# A nanobody against a (2Fe-2S) ferredoxin domain

An arginine on one of the target's helices sits in the middle of this binding site, with hydrophobic side chains to one side and acidic ones to the other. The target is a (2Fe-2S) ferredoxin domain-containing protein from the Terrabacteria group, and the binder is a nanobody. Nothing here has been tested at the bench: structures and effects on binding are all model predictions.

Target: MDKLEVSICVGSSCHLKGSREVIEEAREQIDRLHLQDKIELKAAFCFGQCGHDGVTFKINDEIIPGITKEKVASLFEDTILPLVK

Starting nanobody: EVQLVESGGGLVEAGGSLRLSCVASGLIESIGAMAWFRQVPGQEREFVSHIFLGLDLTYYADSVKGRFTISRDNAKNAMYLQMNELKPDDTAVYYCAADTDKDRLGYRPEYFDFWGQGTQVTVSS

Predicted complex (target, then binder):
């Protein structure tokens, strides 16, 4: 069973509170889109990756910075869904 | 190896409260996340609540949001589920479960390697 690995940066020098809100929204999108069997959601510590207004995702080795709570839904619709087939 | 023991179940009238406890022993340092599931006979286990221990990050099923609160006490190696405003639909066997992956945020039952014996919660109308 091949799952798409989606990692969310929760590094100690980043905006930790923003990461919690983004993680919650990502878990809600997975539930809404019925992706539990297609996505493995993971936390990652991305020390030194700060400086963006938002949270960094890693999807298939691609680093996508700047994801705020409000952008999570579009990330799932525009980027993640096409990758899970 | 991790052992989990639930307690706190019982019979309660609708609108009442119960507090479930789950005490972990063994290789507790290996635990990355814990969760509560519930099961009605003839149905699959239903997700109730999850806590990712690295961040104390909680998550709840929509059916229990605002009524149930997951928490833990690191000194006692215990996890709790405070259940308020109980409804007859909350009647089930409640299971404590542990996932040894330190990075996983998901709550699928197959992610959890260790399970308690379950405790019955019965809510009367």
């Amino acid at each position: 069973m091949d799952k798409l690995e989606v990692s969310i940066c929760v590094g100690s020098s980043c905006h930790l509170k923003g990461s919690r809100e983004v993680i919650e929204e990502a878990r809600e999108q997975i539930d809404r889109l019925h992706l539990q069997d297609k996505i493995e959601l993971k936390a990652a510590f991305c020390f030194g990756q700060c400086g963006h207004d938002g949270v960094t995702f890693k999807i298939n080795d691609e680093i996508i910075p700047g994801i705020t709570k409000e952008k999570v839904a579009s990330l799932f619709e525009d980027t993640i869904l096409p990758l899970v087939k | 190896e991790v052992q989990l023991v639930e307690s706190g179940g019982g019979l309660v009238e609708a609108g009442g409260s119960l507090r479930l406890s789950c005490v972990a022993s063994g290789l507790i340092e290996s635990i990355g996340a814990m969760a509560w599931f519930r099961q009605v006979p003839g149905q699959e286990r239903e997700f109730v609540s999850h806590i990712f221990l690295g961040l104390d990050l909680t998550y709840y099923a929509d059916s229990v949001k605002g009524r149930f609160t997951i928490s833990r006490d690191n000194a006692k190696n215990a996890m709790y589920l405070q259940m308020n405003e109980l409804k007859p639909d909350d009647t089930a066997v409640y299971y404590c479960a542990a996932d040894t992956d330190k990075d996983r945020l998901g709550y699928r039952p197959e992610y959890f390697d260790f399970w308690g014996q379950g405790t019955q919660v019965t809510v009367s109308s």

Numbering runs sequentially along each chain, not by an antibody scheme, which makes that arginine R27. The binder's CDR2 loop lies mainly against the helix carrying it, while CDR3 meets the target's strand from I39 to A43. Every edit is made in the binder, and each mutant is compared with the parent, the best design so far.

## CDR3 and the target's strand

Q: Binder R104 lies against target E40 and forms a salt bridge with it. What does R104T do?

A: The mutant is far less likely to bind, by the model, which finds no reliable pose for it. Threonine is short and neutral, so the loss of the charge pair is a plausible cause.

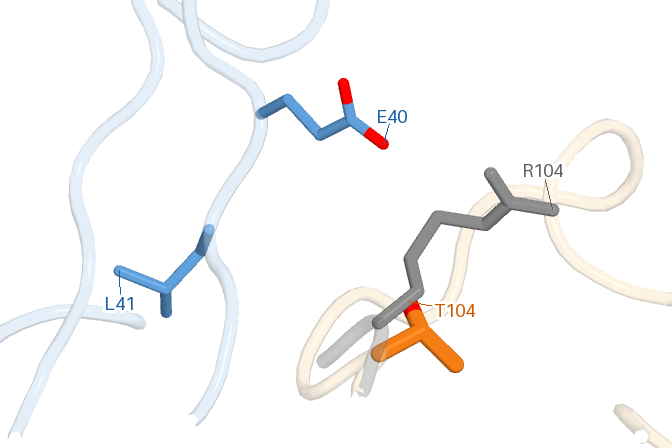
R104T near target E40 and L41, with the old side chain gray, the new one orange and target residues blue. The close-ups each come from a single predicted structure, whose polar contacts are dashed; a bond that most other predictions lack is treated as absent in the text.

Q: Binder D103 makes a backbone-to-backbone hydrogen bond with target A43, and binder Y107 hydrogen-bonds to target D31. What about D103W with Y107N?

A: Binding becomes less likely, by the model. W103 keeps the backbone bond and covers target A43, A44 and F45, but N107 leaves D31 for R27, and CDR2's contacts shift. The lost D31 bond may outweigh the added packing, though neither edit is tested alone.

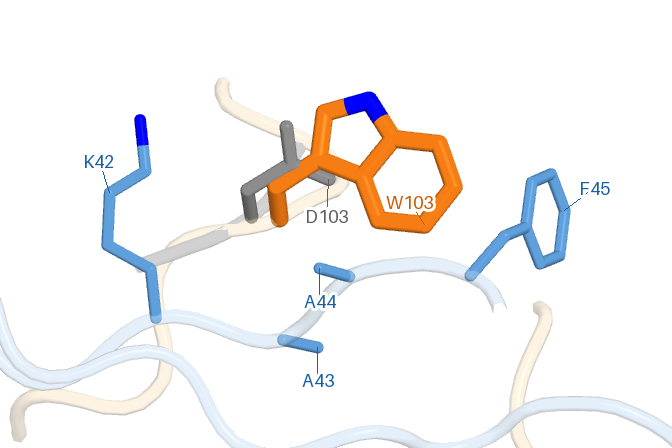
D103W beside target K42, A43, A44 and F45.

Q: Binder R108 rests on target Q36 and pairs with the charge of D37. How does R108M fare?

A: By the model, this mutant is more likely to bind, and it becomes the parent. M108 still rests on Q36, without the salt bridge. The contacts do not explain the gain; perhaps an exposed charge pair repays little of the cost of shedding water.

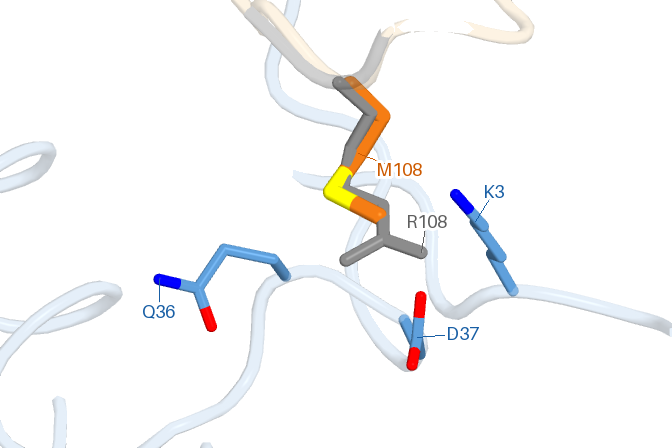
R108M with target K3, Q36 and D37.

Q: Binder L105 nestles among target I23, L41, K42 and A43, its backbone hydrogen-bonded to R27 and L41. What follows from L105N?

A: The predicted chance of binding falls sharply, and no convincing complex emerges. Asparagine is close to leucine in size, but its polar amide probably suits this largely hydrophobic spot poorly.

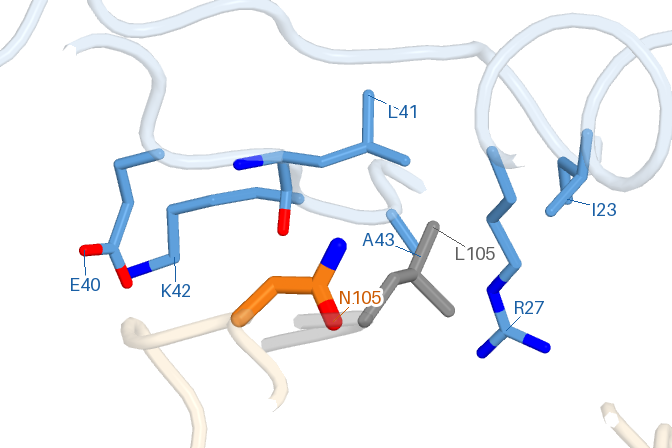
L105N laid onto the parent's pose, among target I23, R27, L41, K42 and A43.

## CDR2 and the patch around R20

Q: Binder L55 touches target V10 and bonds through its backbone to R20, while D103 pairs with the backbone of target A43. What happens with L55Y and D103V?

A: The mutant is more likely to bind, by the model, and both edits carry forward. Y55 keeps its predecessor's contacts, reaches target L16 and hydrogen-bonds to the backbone of V10. V103 retains the backbone pairing and leans on target K42, although binder D101 loses its salt bridge to that lysine. Added packing at either position could be responsible.

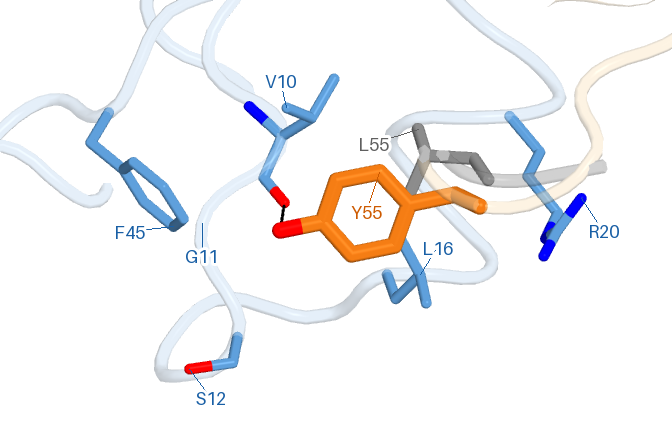
L55Y with target V10, L16, R20 and F45.

Q: Binder H50 hydrogen-bonds to target R27, and binder L57 lies on R20. Where do H50K and L57I lead?

A: They make binding far less likely, by the model, and leave the pose uncertain. Lysine would put a positive charge beside R27, and isoleucine branches closer to the backbone than leucine. Either could disturb the fit.

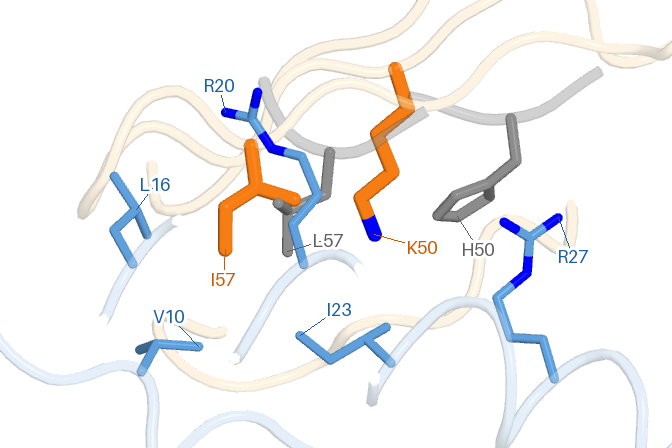
L57I and H50K near target R20, I23 and R27.

Q: Binder F52 contacts target A43, D56 grazes R20, L57 lies on R20, and F112 has no lasting target contact. What comes of F52W, D56N, L57F and F112M together?

A: The model rates this mutant more likely to bind, so it is the new parent. W52 stays on A43, N56 hydrogen-bonds to R20 through its backbone, and F57 spans R20 and I23. M112 remains out of steady contact. Larger rings may fill the interface better, but no single edit can take the credit.

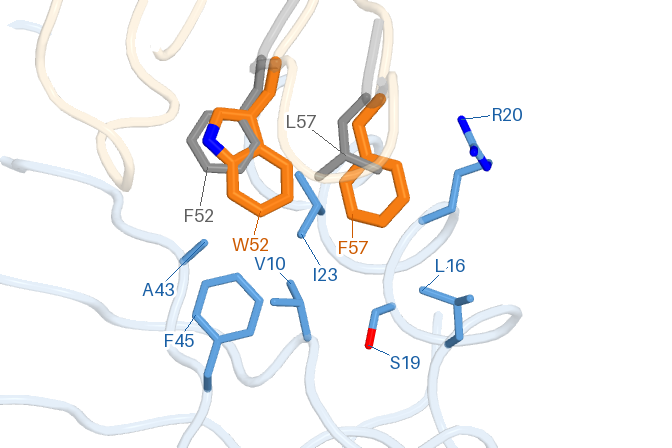
L57F and F52W with target R20, I23, A43 and F45.

Q: Binder N56 has that backbone bond to target R20, and L105 sits between target I23 and the strand. What is the effect of N56Q with L105D?

A: Binding is much less likely, by the model, with no dependable pose. Burying a charge at 105 is the stronger suspect, given the asparagine result, though Q56 may contribute.

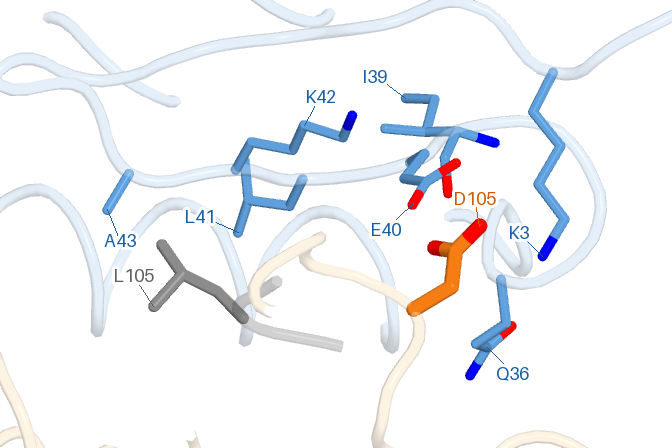
L105D laid onto the parent's pose, near target E40, L41, K42 and A43.

Q: Binder I28 makes no steady target contact, N56 bonds to target R20, F57 covers R20 and I23, and M108 rests on Q36. What about I28T, N56D, F57L and M108R?

A: This mutant is less likely to bind, by the model. T28 stays clear, D56 and L57 keep the same partners, and R108 trades Q36 for the D37 salt bridge. Binder Y107 stops packing against target D31. The result fits the earlier preference for methionine at 108, without isolating it.

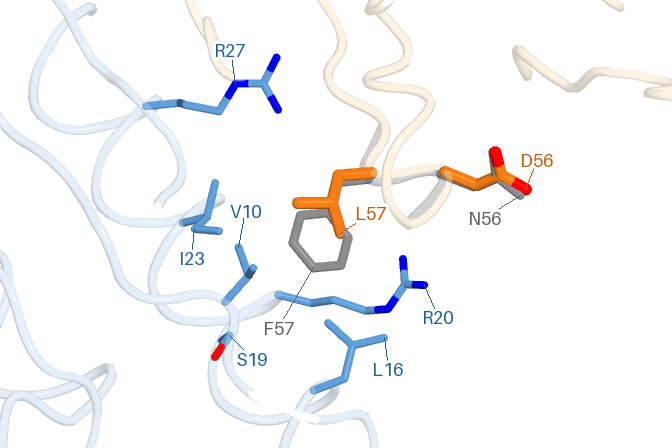
F57L and N56D near target R20, I23 and R27.

## The helix from R20 to D31

Q: Binder Y59 lies along target R27, E28 and D31, hydrogen-bonding to D31 and to the backbone of R27. What does Y59N change?

A: By the model, the mutant is far less likely to bind. N59 touches only R27, and binder H50 loses its hydrogen bond to that arginine. Asparagine seems too short to replace either the ring's surface or the hydroxyl's reach.

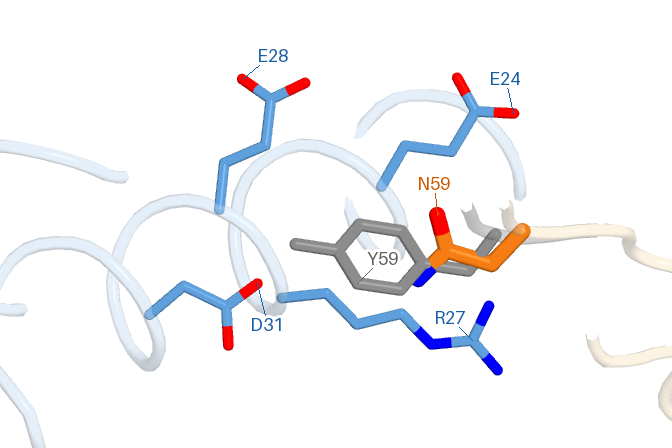
Y59N facing target E24, R27, E28 and D31.

Q: Binder T58 brushes target R20 and R27, while Y107 packs against D31 and hydrogen-bonds to it. How do T58I and Y107F fare?

A: Together they make binding far less likely, by the model. I58 only skims R27, and F107 hardly meets D31. Phenylalanine has no hydroxyl to offer the carboxylate, a likely cause, although T58I may share the blame.

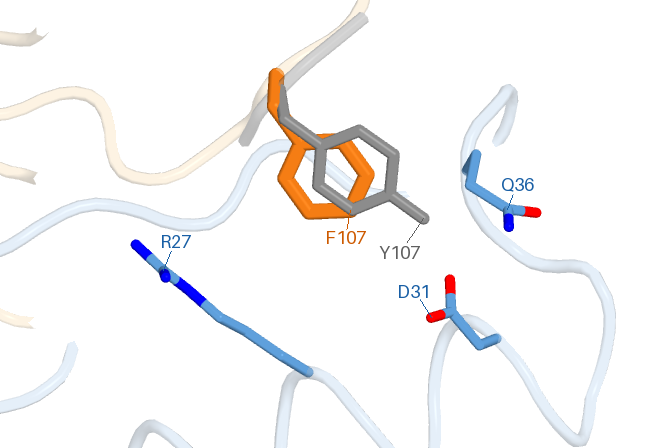
Y107F with target R27, D31 and Q36.

Q: Binder F57 covers target R20 and I23, and Y107 holds D31. What if Y107F comes with F57I?

A: The modelled likelihood of binding drops steeply. I57 keeps the same partners, but F107 moves onto R27, and binder Y59 no longer packs against D31. The missing hydroxyl is common to both Y107F mutants, though a poorer fit for isoleucine may also matter.

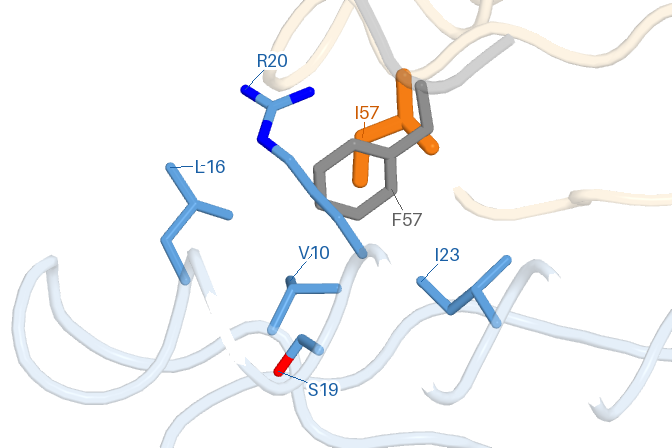
F57I with target V10, L16, R20 and I23.

Q: Binder F57 lies on target I23 and the positively charged R20. What does F57D do by itself?

A: The mutant is far less likely to bind, by the model. D57 forms a salt bridge with R27 instead, while binder N56 loses its bond to R20 and Y59 loses its bond to the R27 backbone. The new charge pair apparently cannot replace hydrophobic cover.

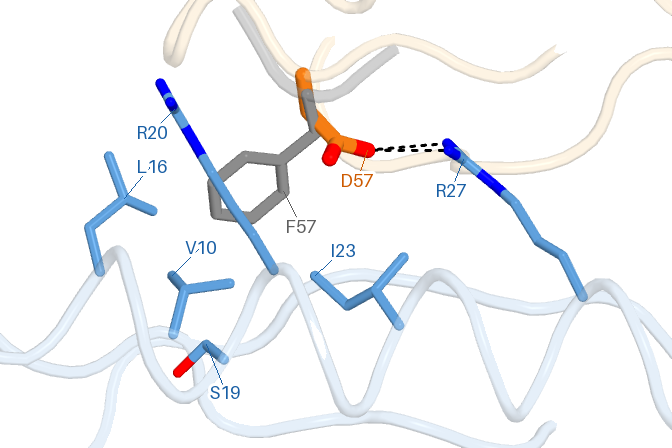
F57D near target R20, I23 and R27.

Q: Binder V103 packs on target K42 and A43 and pairs with the A43 backbone; Y107 bonds to D31. What results from V103A and Y107M?

A: Binding is less likely, by the model. A103 keeps only the backbone bond, and M107 merely brushes R27. Binder D101 regains its salt bridge to target K42, which seems not to offset the lost packing and D31 bond.

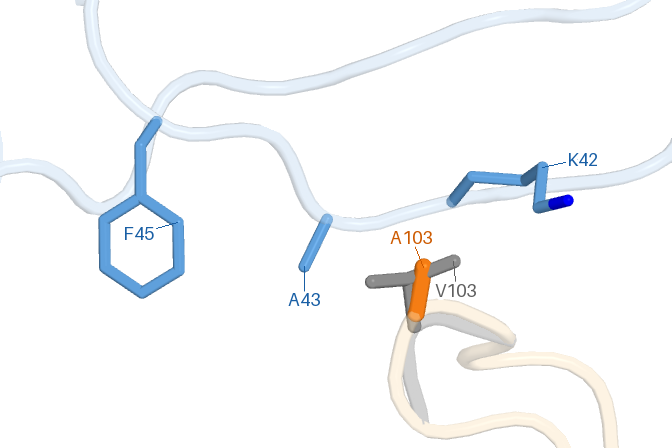
V103A beside target K42, A43 and F45.

Q: Binder Y59 rests on target R27, E28 and D31, with hydrogen bonds to R27 and D31. What happens with Y59F?

A: The model finds the mutant less likely to bind, a smaller setback than with Y59N. F59 slides along the helix to R20, I23, E24 and R27, and binder Y55 and N56 lose their backbone bonds to R20. The ring probably supplies packing, while the hydroxyl holds it in register.

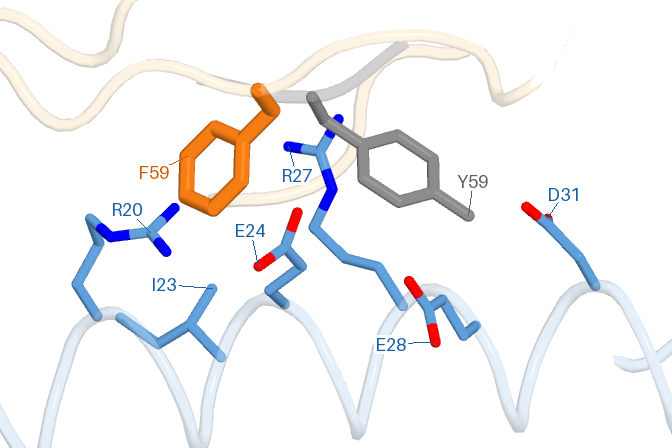
Y59F along target R20, I23, E24, R27, E28 and D31.

## Across CDR2 and CDR3

Q: Binder W52 touches target A43, N56 bonds to R20, Y59 spans R27 to D31, and L105 sits between I23 and the strand. What do W52I, N56Q, Y59Q and L105Y do?

A: The mutant is far less likely to bind, by the model, and has no trustworthy pose. Tyrosine may be too bulky at 105, and aromatic rings vanish from 52 and 59. These effects cannot be separated.

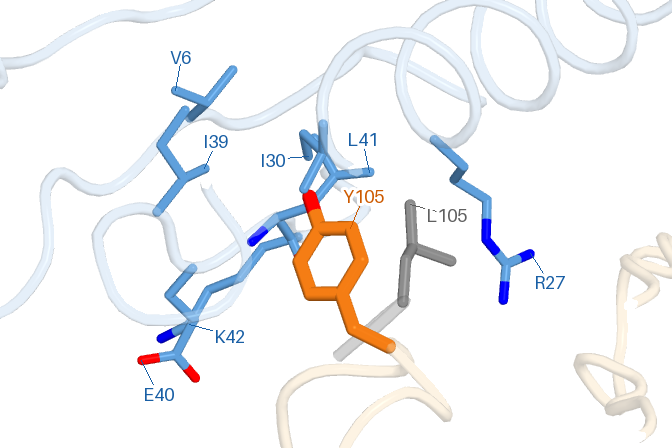
L105Y laid onto the parent's pose, near target V6, R27, I30 and L41.

Q: Binder F57 covers target R20 and I23. How does F57T compare?

A: By the model, binding becomes much less likely. T57 only grazes R20, I23 and R27, and binder Y107 loses its packing on D31. Like aspartate, threonine is probably too small and polar for this patch.

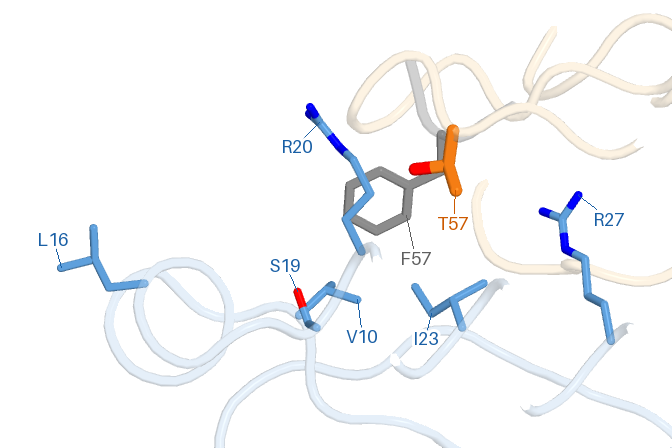
F57T near target R20, I23 and R27.

Q: Binder W52 rests on target A43, and Y59 hydrogen-bonds to R27 and D31. What about W52S with Y59F?

A: This mutant is far less likely to bind, by the model, which cannot place it with confidence. Y59F alone is less damaging, so W52S appears to add to the loss, perhaps by leaving a gap over A43.

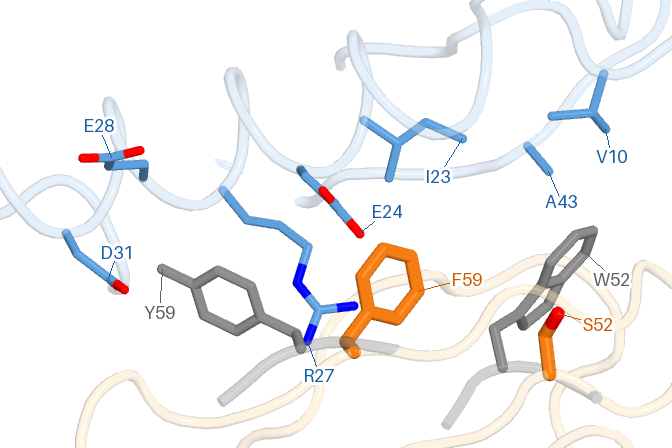
Y59F and W52S with target I23, R27, D31 and A43.

## What the target wants

The best design carries F52W, L55Y, D56N, L57F, D103V, R108M and F112M. By the model, it is far more likely to bind than the starting nanobody, and its interface is predicted with confidence.

Final nanobody: EVQLVESGGGLVEAGGSLRLSCVASGLIESIGAMAWFRQVPGQEREFVSHIWLGYNFTYYADSVKGRFTISRDNAKNAMYLQMNELKPDDTAVYYCAADTDKVRLGYMPEYMDFWGQGTQVTVSS

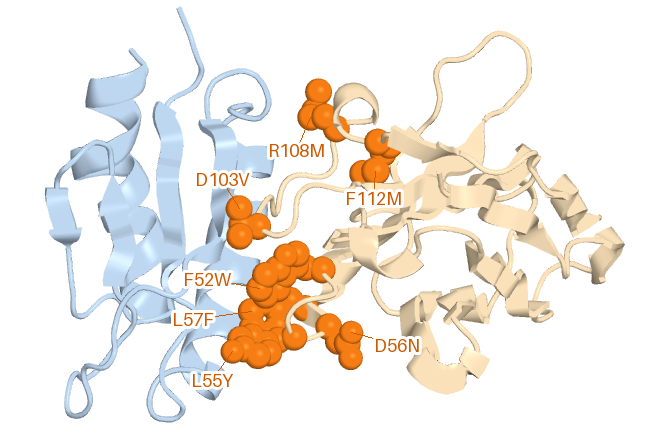
The final complex, target pale blue and binder pale orange, with side chains that differ from the start as orange spheres.

The predictions favor a hydrophobic center. That means leucine at binder position 105, between target I23 and the strand, and a large nonpolar side chain at 57 over R20 and I23, with phenylalanine in the best design. Tryptophan at 52, tyrosine at 55 and valine at 103 extend the packing, though each arrives alongside other edits.

Around that center, they favor arginine at binder 104 for target E40, tyrosine at 59 for R27 and D31, and methionine at 108 against Q36. With less direct evidence, they also favor keeping Y107 for D31 and H50 for R27.

The predictions argue against polar or bulky replacements at 105, small polar residues at 52 or 57, and removing the tyrosine hydroxyls that face D31. They also caution against trading packing for a salt bridge: the one to E40 appears important, but those to D37 and R27 bring no net predicted gain.